The target is a DUF35 domain-containing protein from Nitrosocosmicus.

Target sequence: MSLFDLILQNASYGKLVTSFCVNCNKYMWPPNYICNCCNSKTSLRKIKRVGILLEKTQSNILGREGTFGIGEFGGIRLIGTIKEDVRIGEVIRIHEIGIKNGRLDIKFTILSS

Starting antibody Fv, with VH and VL each numbered sequentially: VH: EVQLVESGGGLIQPGGSLRLSCVVSGFTISNYVMSWIRQAPGKGLEWVSVINLLGNTHYADSVKGRFTISRDSSQNTLYLQMNSLRAEDTAVYYCARQGRDDEAWGQGTLVTVSS VL: DIQMTQSPSPLSASVGDRVTITCQASQDIIDDLNWYQQKPGKAPKLLIHDASSLEAGVPSRFSGSGSGTDFTFTISSLQPEDIATYYCQQAYDPRRTFGGGTKVEIK

Here is the predicted structure of the unmutated complex.
């Protein structure tokens, strides 16, 4: 079972994980069994769920039309869908974790009460 | 508005069968991990079963082989088929949408298994 | 299955007291622990996920801490509306077992 298969398996239970290096205290994306900095073994850990919206575009990404964003969560960048009215620089969170066509299908939302 | 509404509970004799339904609205059922949890009168919460996004299922040892969780995405409905019912299955059965901060529960349906 | 051992049960306290409930897992669950509140006749309500993350709308007097096998839920100043039964639940394994519950009463 590949690292990607393990990530999808976790996502099927609503958990978004990736490789984490305990020695360097950092997440890696794309995932790798070995840390690029120190060559230590990595472990799977939950990605930070709060981040910052870095980019936004209206496009056909991942075979779907809509508003897509790049968010930074704990030092890694993820692509997800987001409402058109959320602005770059706003604090966002990972709202939904899904799987479509064998790929992660992540939705972001603004972090507000 | 997110809603989960259980139905199908009632009084049944040991050895009988019931099918519980949980009709959901405000979300697409197949996009969430769905669970059944039960609570015997005056007792604590007991996890019963789960179905994940890919349709994989798990069951508590106490119900394995007797209960079946399923869903119908076209009806936006979760089911629990309960066979070979025993007195210890008497409980309020809750349907739940699992989540981090959007977890939602139904109000429950009572199943009473009694001679 | 991962066993969740919860204590104390039951618990009596006065309004304004600091209330502490503990939960111990039979194996390392990292921080995959939820805390629920259940009032009589109602469905459980999720208060805390991932050991320490408060759900939206949950008063700040509620908190959670811990990792690994030992977890703590705290009400900093007990209010009359906090009379309920509290449950921990591990979310590490898909078979998401609950603790036995702690009934909190005013006395």
């Amino acid at each position: 079972m590949s690292l990607f298969d393990l990530i999808l398996q976790n996502a099927s239970y609503g958990k978004l994980v990736t490789s984490f290096c305990v020695n360097c205290n950092k997440y890696m994306w794309p995932p790798n069994y070995i840390c690029n900095c120190c060559n230590s073994k990595t472990s799977l850990r939950k990605i930070k769920r709060v981040g910052i919206l870095l980019e936004k575009t209206q496009s056909n990404i991942l075979g779907r039309e809509g508003t897509f964003g790049i968010g930074e969560f704990g030092g890694i960048r993820l692509i997800g869908t987001i409402k058109e009215d959320v602005r770059i620089g706003e604090v966002i969170r990972i709202h939904e974790i899904g799987i479509k066509n064998g790929r992660l299908d992540i939705k972001f939302t603004i972090l507000s009460s | 508005e997110v809603q989960l509404v259980e139905s199908g509970g009632g009084l049944i004799q040991p050895g009988g069968s019931l099918r519980l339904s949980c009709v959901v609205s405000g979300f697409t059922i197949s996009n969430y991990v769905m669970s059944w949890i039960r609570q015997a009168p005056g007792k604590g919460l007991e996890w019963v079963s789960v179905i994940n996004l890919l349709g994989n299922t798990h069951y508590a040892d106490s119900v394995k082989g007797r209960f079946t969780i399923s869903r119908d995405s076209s009806q936006n409905t979760l089911y629990l088929q309960m066979n070979s019912l025993r007195a210890e299955d008497t409980a309020v059965y809750y349907c739940a949408r699992q989540g981090r901060d959007d977890e939602a529960w139904g109000q429950g349906t009572l199943v009473t298994v009694s001679s | 299955d991962i066993q969740m051992t919860q204590s104390p049960s039951p618990l009596s306290a006065s309004v304004g007291d600091r209330v502490t409930i503990t939960c111990q897992a039979s194996q390392d669950i990292i921080d995959d622990l939820n805390w629920y509140q259940q009032k009589p006749g109602k469905a459980p309500k999720l208060l805390i996920h991932d050991a320490s993350s408060l759900e939206a709308g949950v008063p700040s007097r509620f908190s959670g801490s811990g990792s690994g096998t030992d977890f703590t839920f705290t009400i900093s100043s007990l209010q009359p509306e906090d009379i309920a039964t509290y449950y921990c639940q591990q979310a590490y394994d898909p078979r998401r077992t609950f603790g036995g519950g702690t009934k909190v009463e005013i006395k």

All structures and binding outcomes here are computed, and none comes from an experiment.

Do VH Y32L and VL S53L leave predicted binding intact? Yes, essentially untouched, so the starting design remains the baseline, the best so far. In CDR-H1, VH Y32 hydrogen-bonds to and packs against the target's E96, and leucine gives up both interactions. VL position 53, in CDR-L2, has no lasting contact either way. Meanwhile, VH R100 leaves the target's like-charged R49 for a salt bridge with E96 and a hydrogen bond to H95, which may offset the loss.

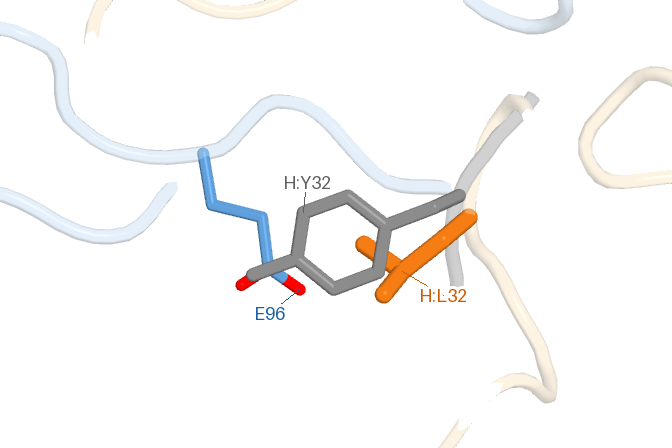
VH Y32L beside the target's E96, with the old side chain gray, the new one orange and target residues blue. The close-ups each come from a single predicted structure, whose polar contacts are dashed; the text follows the consensus of the predictions, so the two can differ.

Can VH L53F with VL S53N be regarded as beneficial for engaging the target? No, the pair is predicted to be detrimental. VH L53, in CDR-H2, forms a backbone-to-backbone hydrogen bond with the target's S12 and packs against S12 and G98. Phenylalanine keeps all this and also reaches A11 and I97, while VL N53 stays off the target. VH Y32 stops packing on the target's E96 as VH R100 pairs with it, but the contacts do not clearly explain the decline.

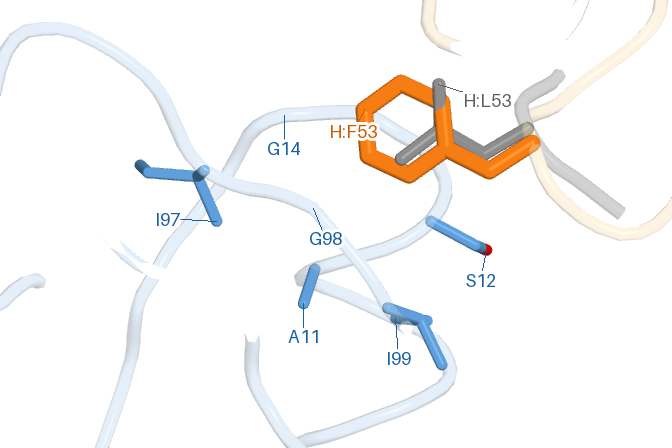
VH L53F with the target's A11, S12, G14, I97, G98 and I99.

What do VH N56M and VH D102Y do to the binder's affinity for the target? They lower it sharply in the prediction, leaving no reliable pose. In the baseline, VH N56 in CDR-H2 only grazes the target's Y13, and VH D102 in CDR-H3 only brushes R93 and H95. Such light contacts explain little, though larger, less polar side chains could crowd the rim or disturb the loops.

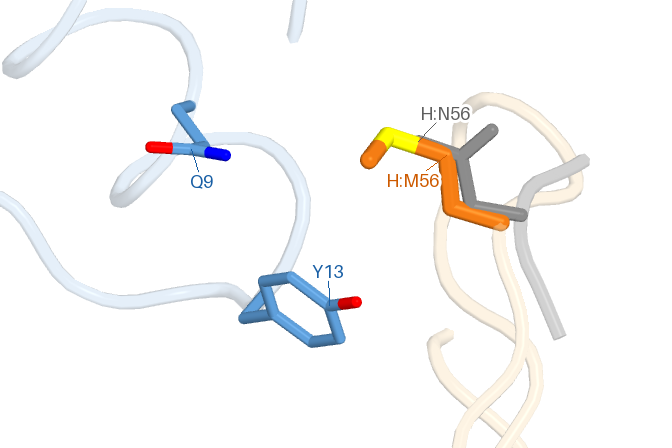
VH N56M near the target's Q9 and Y13.

Does predicted binding survive VH Y32N and VL D50K? No, it is severely impaired, and the binder cannot be placed with confidence. VL D50, in CDR-L2, normally forms a salt bridge with the target's K46, so lysine would turn attraction into repulsion. VH Y32 also loses the ring that rests on the target's E96. Leucine was tolerated there, making the charge reversal the likelier cause, although it is not tested alone.

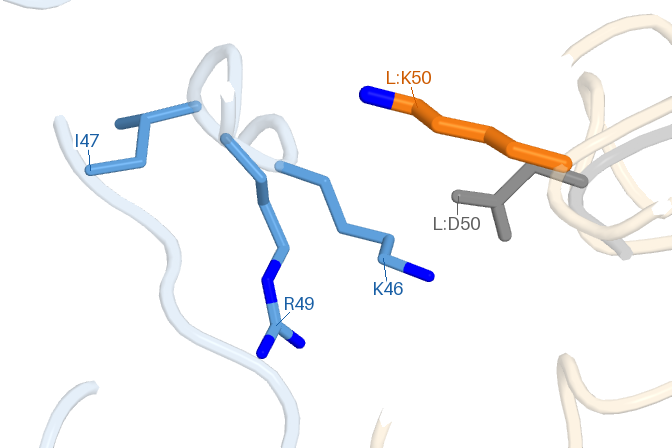
VL D50K with the target's K46, I47 and R49.

Are VH L53W and VH D101K beneficial for engagement? No, they are predicted to be highly detrimental, with no dependable pose. VH D101, in CDR-H3, forms a salt bridge with R93 on a target strand, which a lysine would repel. Tryptophan puts a much bulkier group where leucine fits against the target's S12 and G98. Either edit could be responsible.

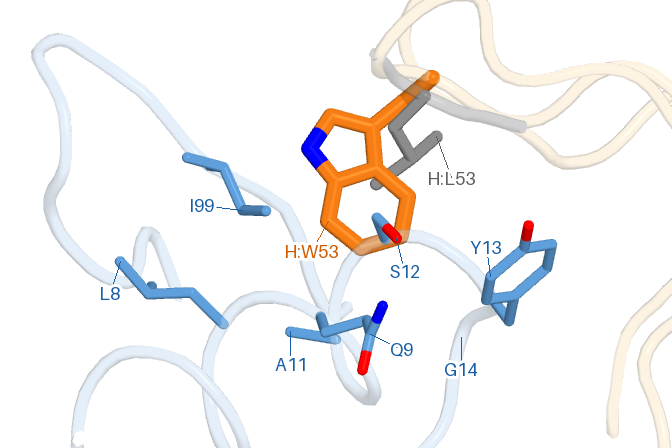
VH L53W, overlaid on the baseline pose, among the target's L8, Q9, A11, S12, Y13, G14 and I99.

What do VH L54R and VL D32P do to predicted affinity? They lower it greatly, and no convincing complex emerges. VH L54, in CDR-H2, lies against the target's S12 and I99, where arginine would bring charge to an uncharged contact. VL D32, in CDR-L1, forms salt bridges with the target's K15 and K46. Proline cannot supply these and may also distort the loop.

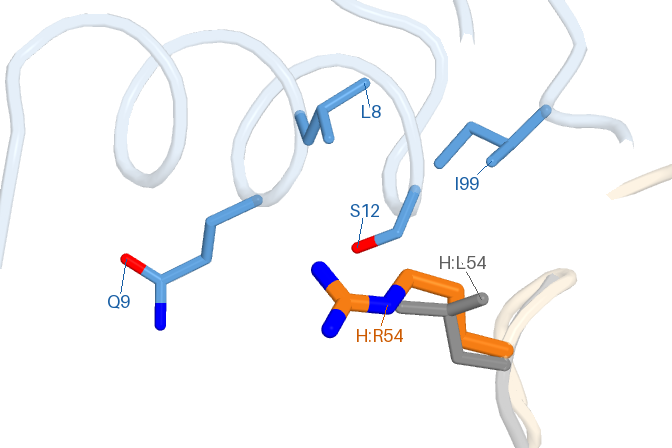
VH L54R, overlaid on the baseline pose, near the target's L8, Q9, S12 and I99.

Do VH V33H and VH N52V leave binding intact? No, the model has it badly impaired, with the pose uncertain. Both positions meet a target helix: VH V33 in CDR-H1 packs on Y13, while VH N52 in CDR-H2 packs against and hydrogen-bonds to S12 and Y13. Valine has no polar group to continue those bonds, and histidine may fit poorly in the space a valine occupied.

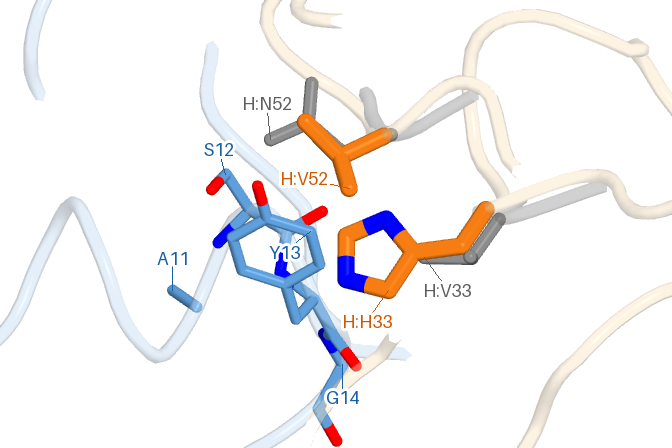
VH V33H and VH N52V, overlaid on the baseline pose, with the target's A11, S12, Y13 and G14.

Can VH L53K with VL S53K be counted as a benefit? No, the prediction is strongly unfavorable and offers no trustworthy pose. The original VL serine makes no stable contact, whereas the VH leucine rests against the target's S12 and G98. Lysine could in principle keep the backbone hydrogen bond, but it is probably a poor substitute for leucine's compact, nonpolar packing.

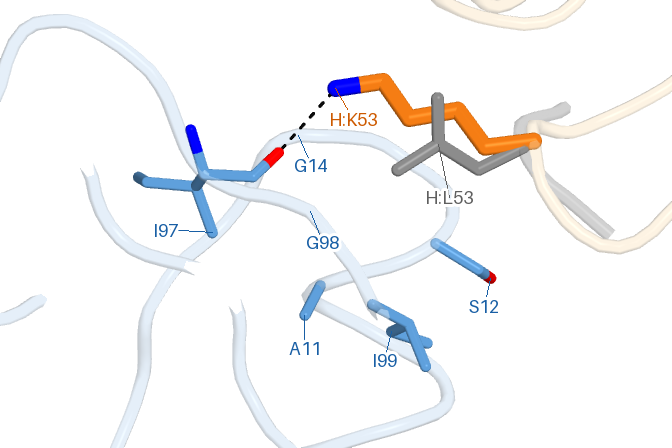
VH L53K with the target's A11, S12, G14, I97, G98 and I99.

What does VH L53F do to affinity when paired with VL S53P? The pair lowers it in the model. Phenylalanine again retains the backbone bond to the target's S12 and extends the packing to A11 and I97. VL P53 makes no lasting contact, and VL R96 gains a hydrogen bond to the backbone of the target's Y13. A decline with either VL partner points toward the phenylalanine, and shows that added contacts need not mean a better fit.

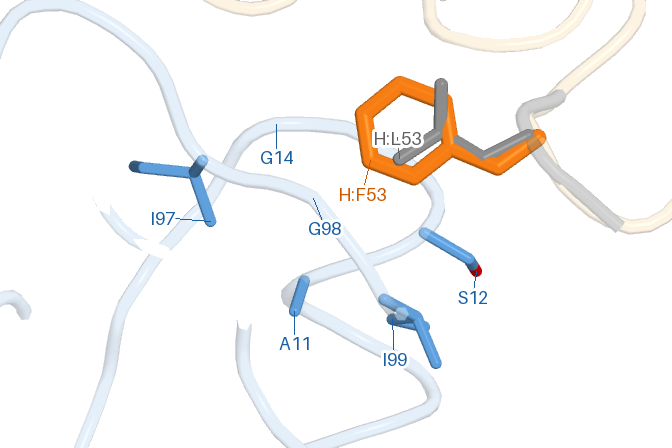
VH L53F beside the target's A11, S12, G14, I97, G98 and I99.

Is binding preserved with VH N52F and VH D102N? No, it is predicted to suffer heavily, and no pose is well supported. Phenylalanine replaces the small amide that hydrogen-bonds to the target's S12 and Y13 with a large nonpolar ring. The other edit keeps its shape but removes a negative charge at the fringe of the target's R93 and H95. The loss of VH N52 seems the more disruptive, though their effects cannot be separated.

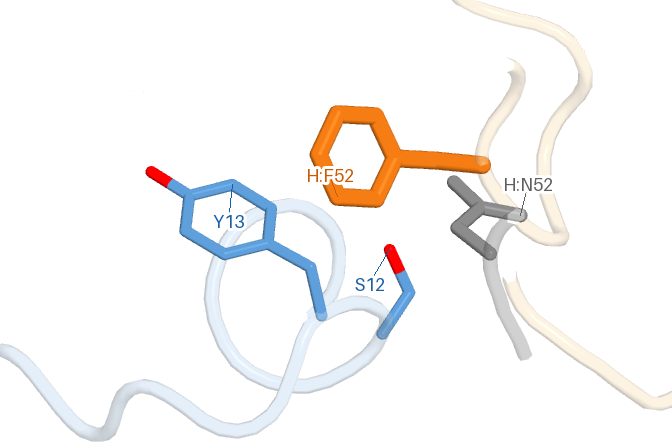
VH N52F with the target's S12 and Y13.

Can VH R100E with VL S53R be regarded as beneficial? No, the pair is predicted to be inconsequential, and the baseline stays. VH R100, in CDR-H3, packs against the target's R49 despite their shared positive charge. Glutamate instead forms salt bridges with R49 and K46, while VL R53 stays clear of the target. However, VL D31 loses its own bridge to K46, so the new pairing may partly just replace an existing one.

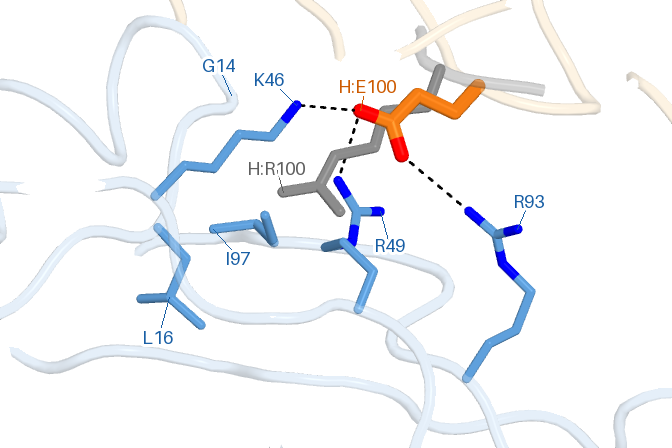
VH R100E among the target's G14, L16, K46, R49, R93 and I97.

How do VH L53D and VL S53D affect predicted affinity? They reduce it drastically, leaving the binder's placement unresolved. Aspartate at VH 53 would put a short, charged group against the target's S12 and G98, probably shedding water with no countercharge to compensate. VL 53 has no stable contact to lose, though an effect of its new charge cannot be excluded.

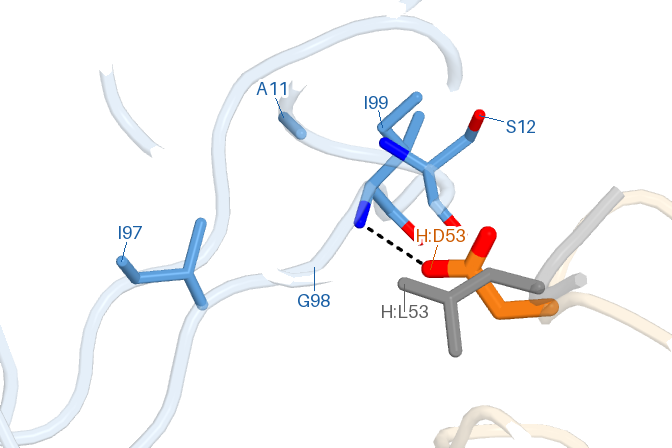
VH L53D near the target's A11, S12, I97, G98 and I99.

Do VH N52K and VH L54D leave predicted binding intact? No, they impair it severely, and no credible pose remains. Lysine is probably too long to reproduce asparagine's hydrogen bonds to the target's S12 and Y13, and aspartate removes the nonpolar surface that meets I99. Both bring charge to the part of CDR-H2 that faces neutral residues.

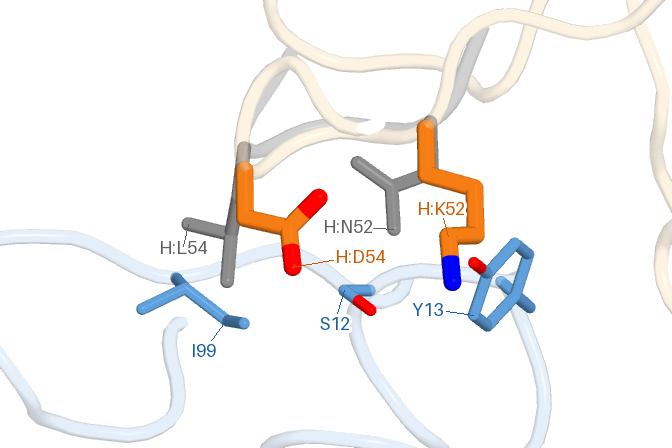
VH N52K and VH L54D, overlaid on the baseline pose, with the target's S12, Y13 and I99.

Are VL D50I and VL P94I good for engagement? No, they are computed to be very harmful, with no secure pose. Isoleucine cannot continue the salt bridge from VL D50 to the target's K46. VL P94 packs on the target's Y13, and replacing its rigid ring may reshape CDR-L3. Lysine at VL 50 also accompanied a steep drop, consistent with a need for an acid there.

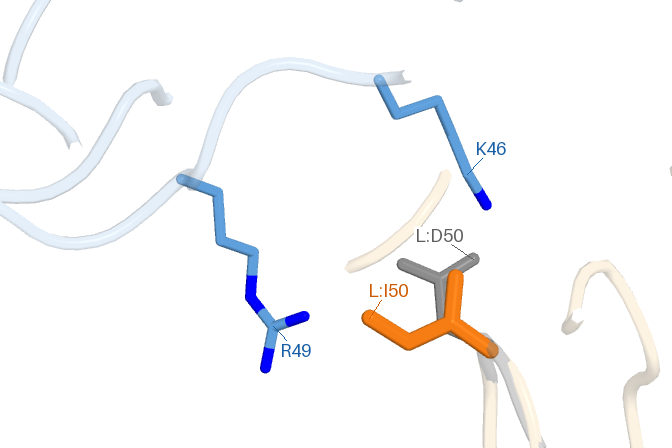
VL D50I, overlaid on the baseline pose, near the target's K46 and R49.

What do VH R100Y and VL Y92K do to predicted affinity? They raise it, and this design becomes the baseline. Where arginine pressed against the target's like-charged R49, tyrosine packs among K15, L16, R49, I94 and I97. It also hydrogen-bonds to the backbone of the target's I47 and, through its own backbone, to R49. VL 92, in CDR-L3, keeps its backbone bond to the target's K15 with either side chain. The contacts suggest that filling a partly hydrophobic pocket drives the gain, something glutamate did not do, but neither edit is tested alone.

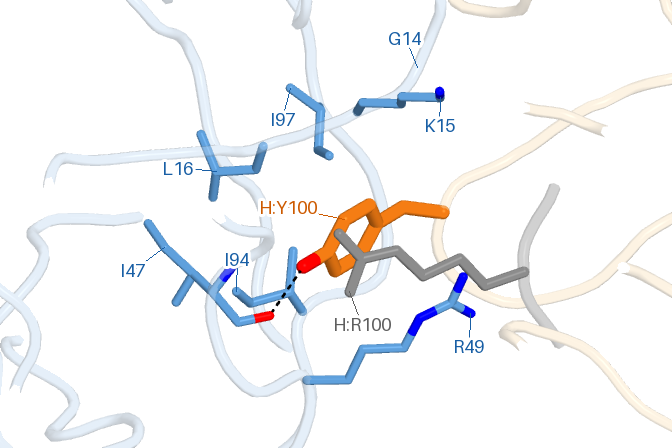
VH R100Y, with the old binder overlaid on the new pose, among the target's G14, K15, L16, I47, R49, I94 and I97.

Do VH E103D and VL A91Y leave binding intact? Yes, and they are predicted to improve it, so both join the baseline. VH 103, in CDR-H3, has no lasting target contact before or after. VL A91, in CDR-L3, holds the target's K15 through a backbone hydrogen bond. Tyrosine keeps that bond and adds packing against K15, which VH Y100 relinquishes, while VL R96 gains a bond to the backbone of the target's Y13. The ring plausibly suits lysine's long hydrocarbon stem, though VH D103 could help indirectly.

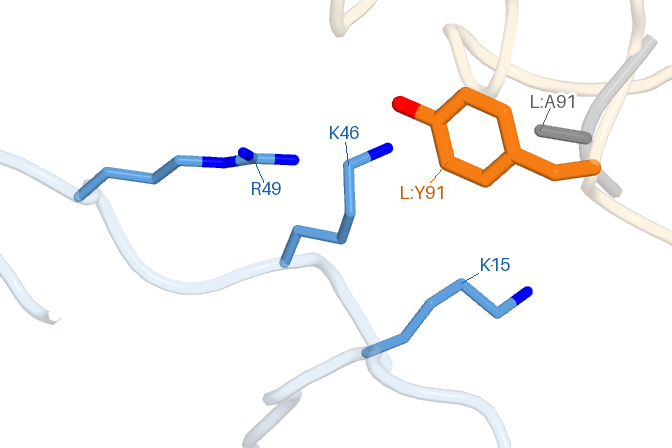
VL A91Y with the target's K15, K46 and R49.

Can VH V33S with VH N52M be regarded as beneficial? No, the pair is predicted to be deeply detrimental, and the pose becomes unreliable. Serine offers less nonpolar surface to the target's Y13 than valine, and methionine cannot match asparagine's hydrogen bonds to S12 and Y13. Valine, phenylalanine and lysine at VH 52 accompanied similar collapses, suggesting that the small amide matters, although each came with another edit.

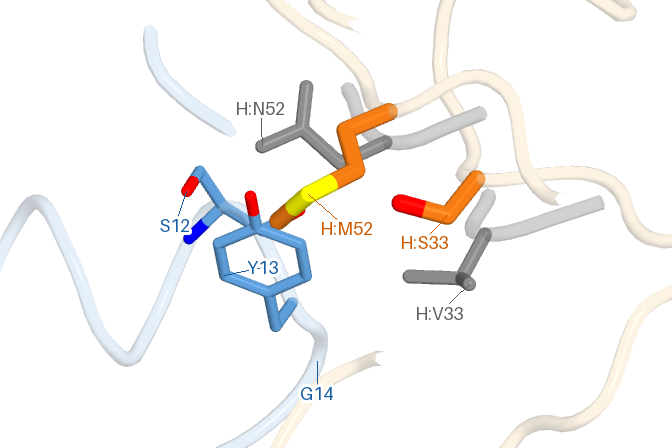
VH N52M and VH V33S, overlaid on the baseline pose, near the target's S12, Y13 and G14.

What do VH L53Y and VH Y100N do to affinity? They lower it substantially in the prediction. VH Y53 keeps leucine's backbone bond and packing with the target's S12, and adds packing on G98 and I99 and a hydrogen bond to the I99 backbone. VH N100 still touches the target's R49 but loses the backbone bond to it and the packing on L16, I94 and I97. Emptying that pocket is a likely cause, although aromatic residues at VH 53 also fared poorly in earlier designs.

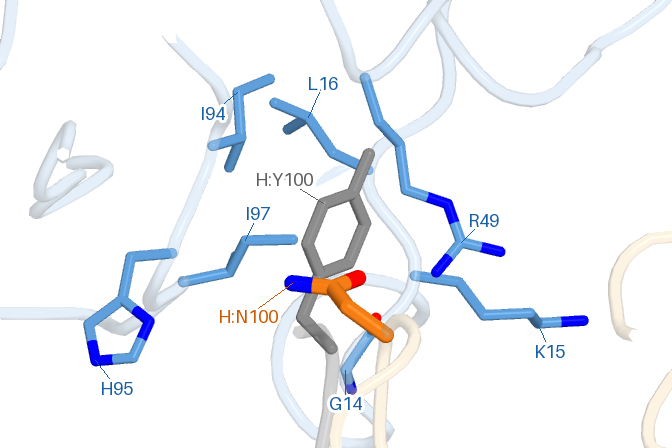
VH Y100N among the target's G14, K15, L16, R49, I94, H95 and I97.

The best design overall carries VH R100Y, VH E103D, VL A91Y and VL Y92K. It is predicted to bind far better than the starting design, with a confidently modelled interface.

Its sequence: VH: EVQLVESGGGLIQPGGSLRLSCVVSGFTISNYVMSWIRQAPGKGLEWVSVINLLGNTHYADSVKGRFTISRDSSQNTLYLQMNSLRAEDTAVYYCARQGYDDDAWGQGTLVTVSS VL: DIQMTQSPSPLSASVGDRVTITCQASQDIIDDLNWYQQKPGKAPKLLIHDASSLEAGVPSRFSGSGSGTDFTFTISSLQPEDIATYYCQQYKDPRRTFGGGTKVEIK

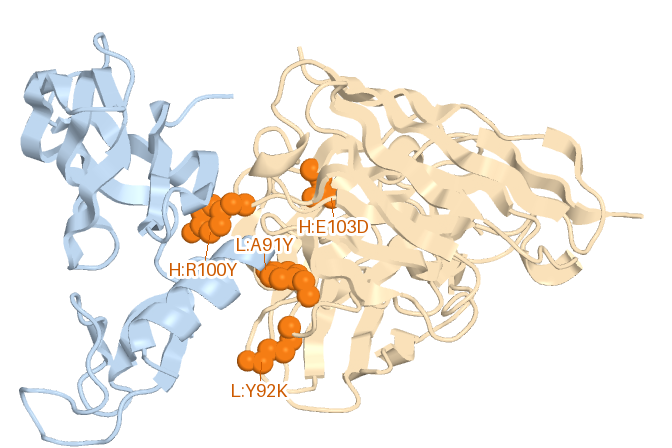
The whole final complex, with the target pale blue, the binder pale orange and side chains that differ from the start as orange spheres.

Against this target, the predictions favor an aromatic residue, here tyrosine, at VH 100 to fill the pocket formed by the target's L16, R49, I94 and I97, and a tyrosine at VL 91 against its K15. They favor keeping acids opposite the target's basic residues: VL D31, D32 and D50 around K15, K46 and R49, and VH D101 at R93. At the target's S12 and Y13, they favor the small hydrogen-bonding VH N52, supported by nonpolar packing from VH V33, L53 and L54 and VL P94. VH H58 and VL R96 also hydrogen-bond to Y13 in the final model, while VH Y32 and VL 53 appear more tolerant of change.

Since all edits came in pairs, these single-position preferences are inferences. The predictions argue against replacing VH N52, putting aromatic or charged residues at VH 53, putting charge at VH 54, removing or reversing the acids that form salt bridges, and trading VH Y100 for a small polar residue.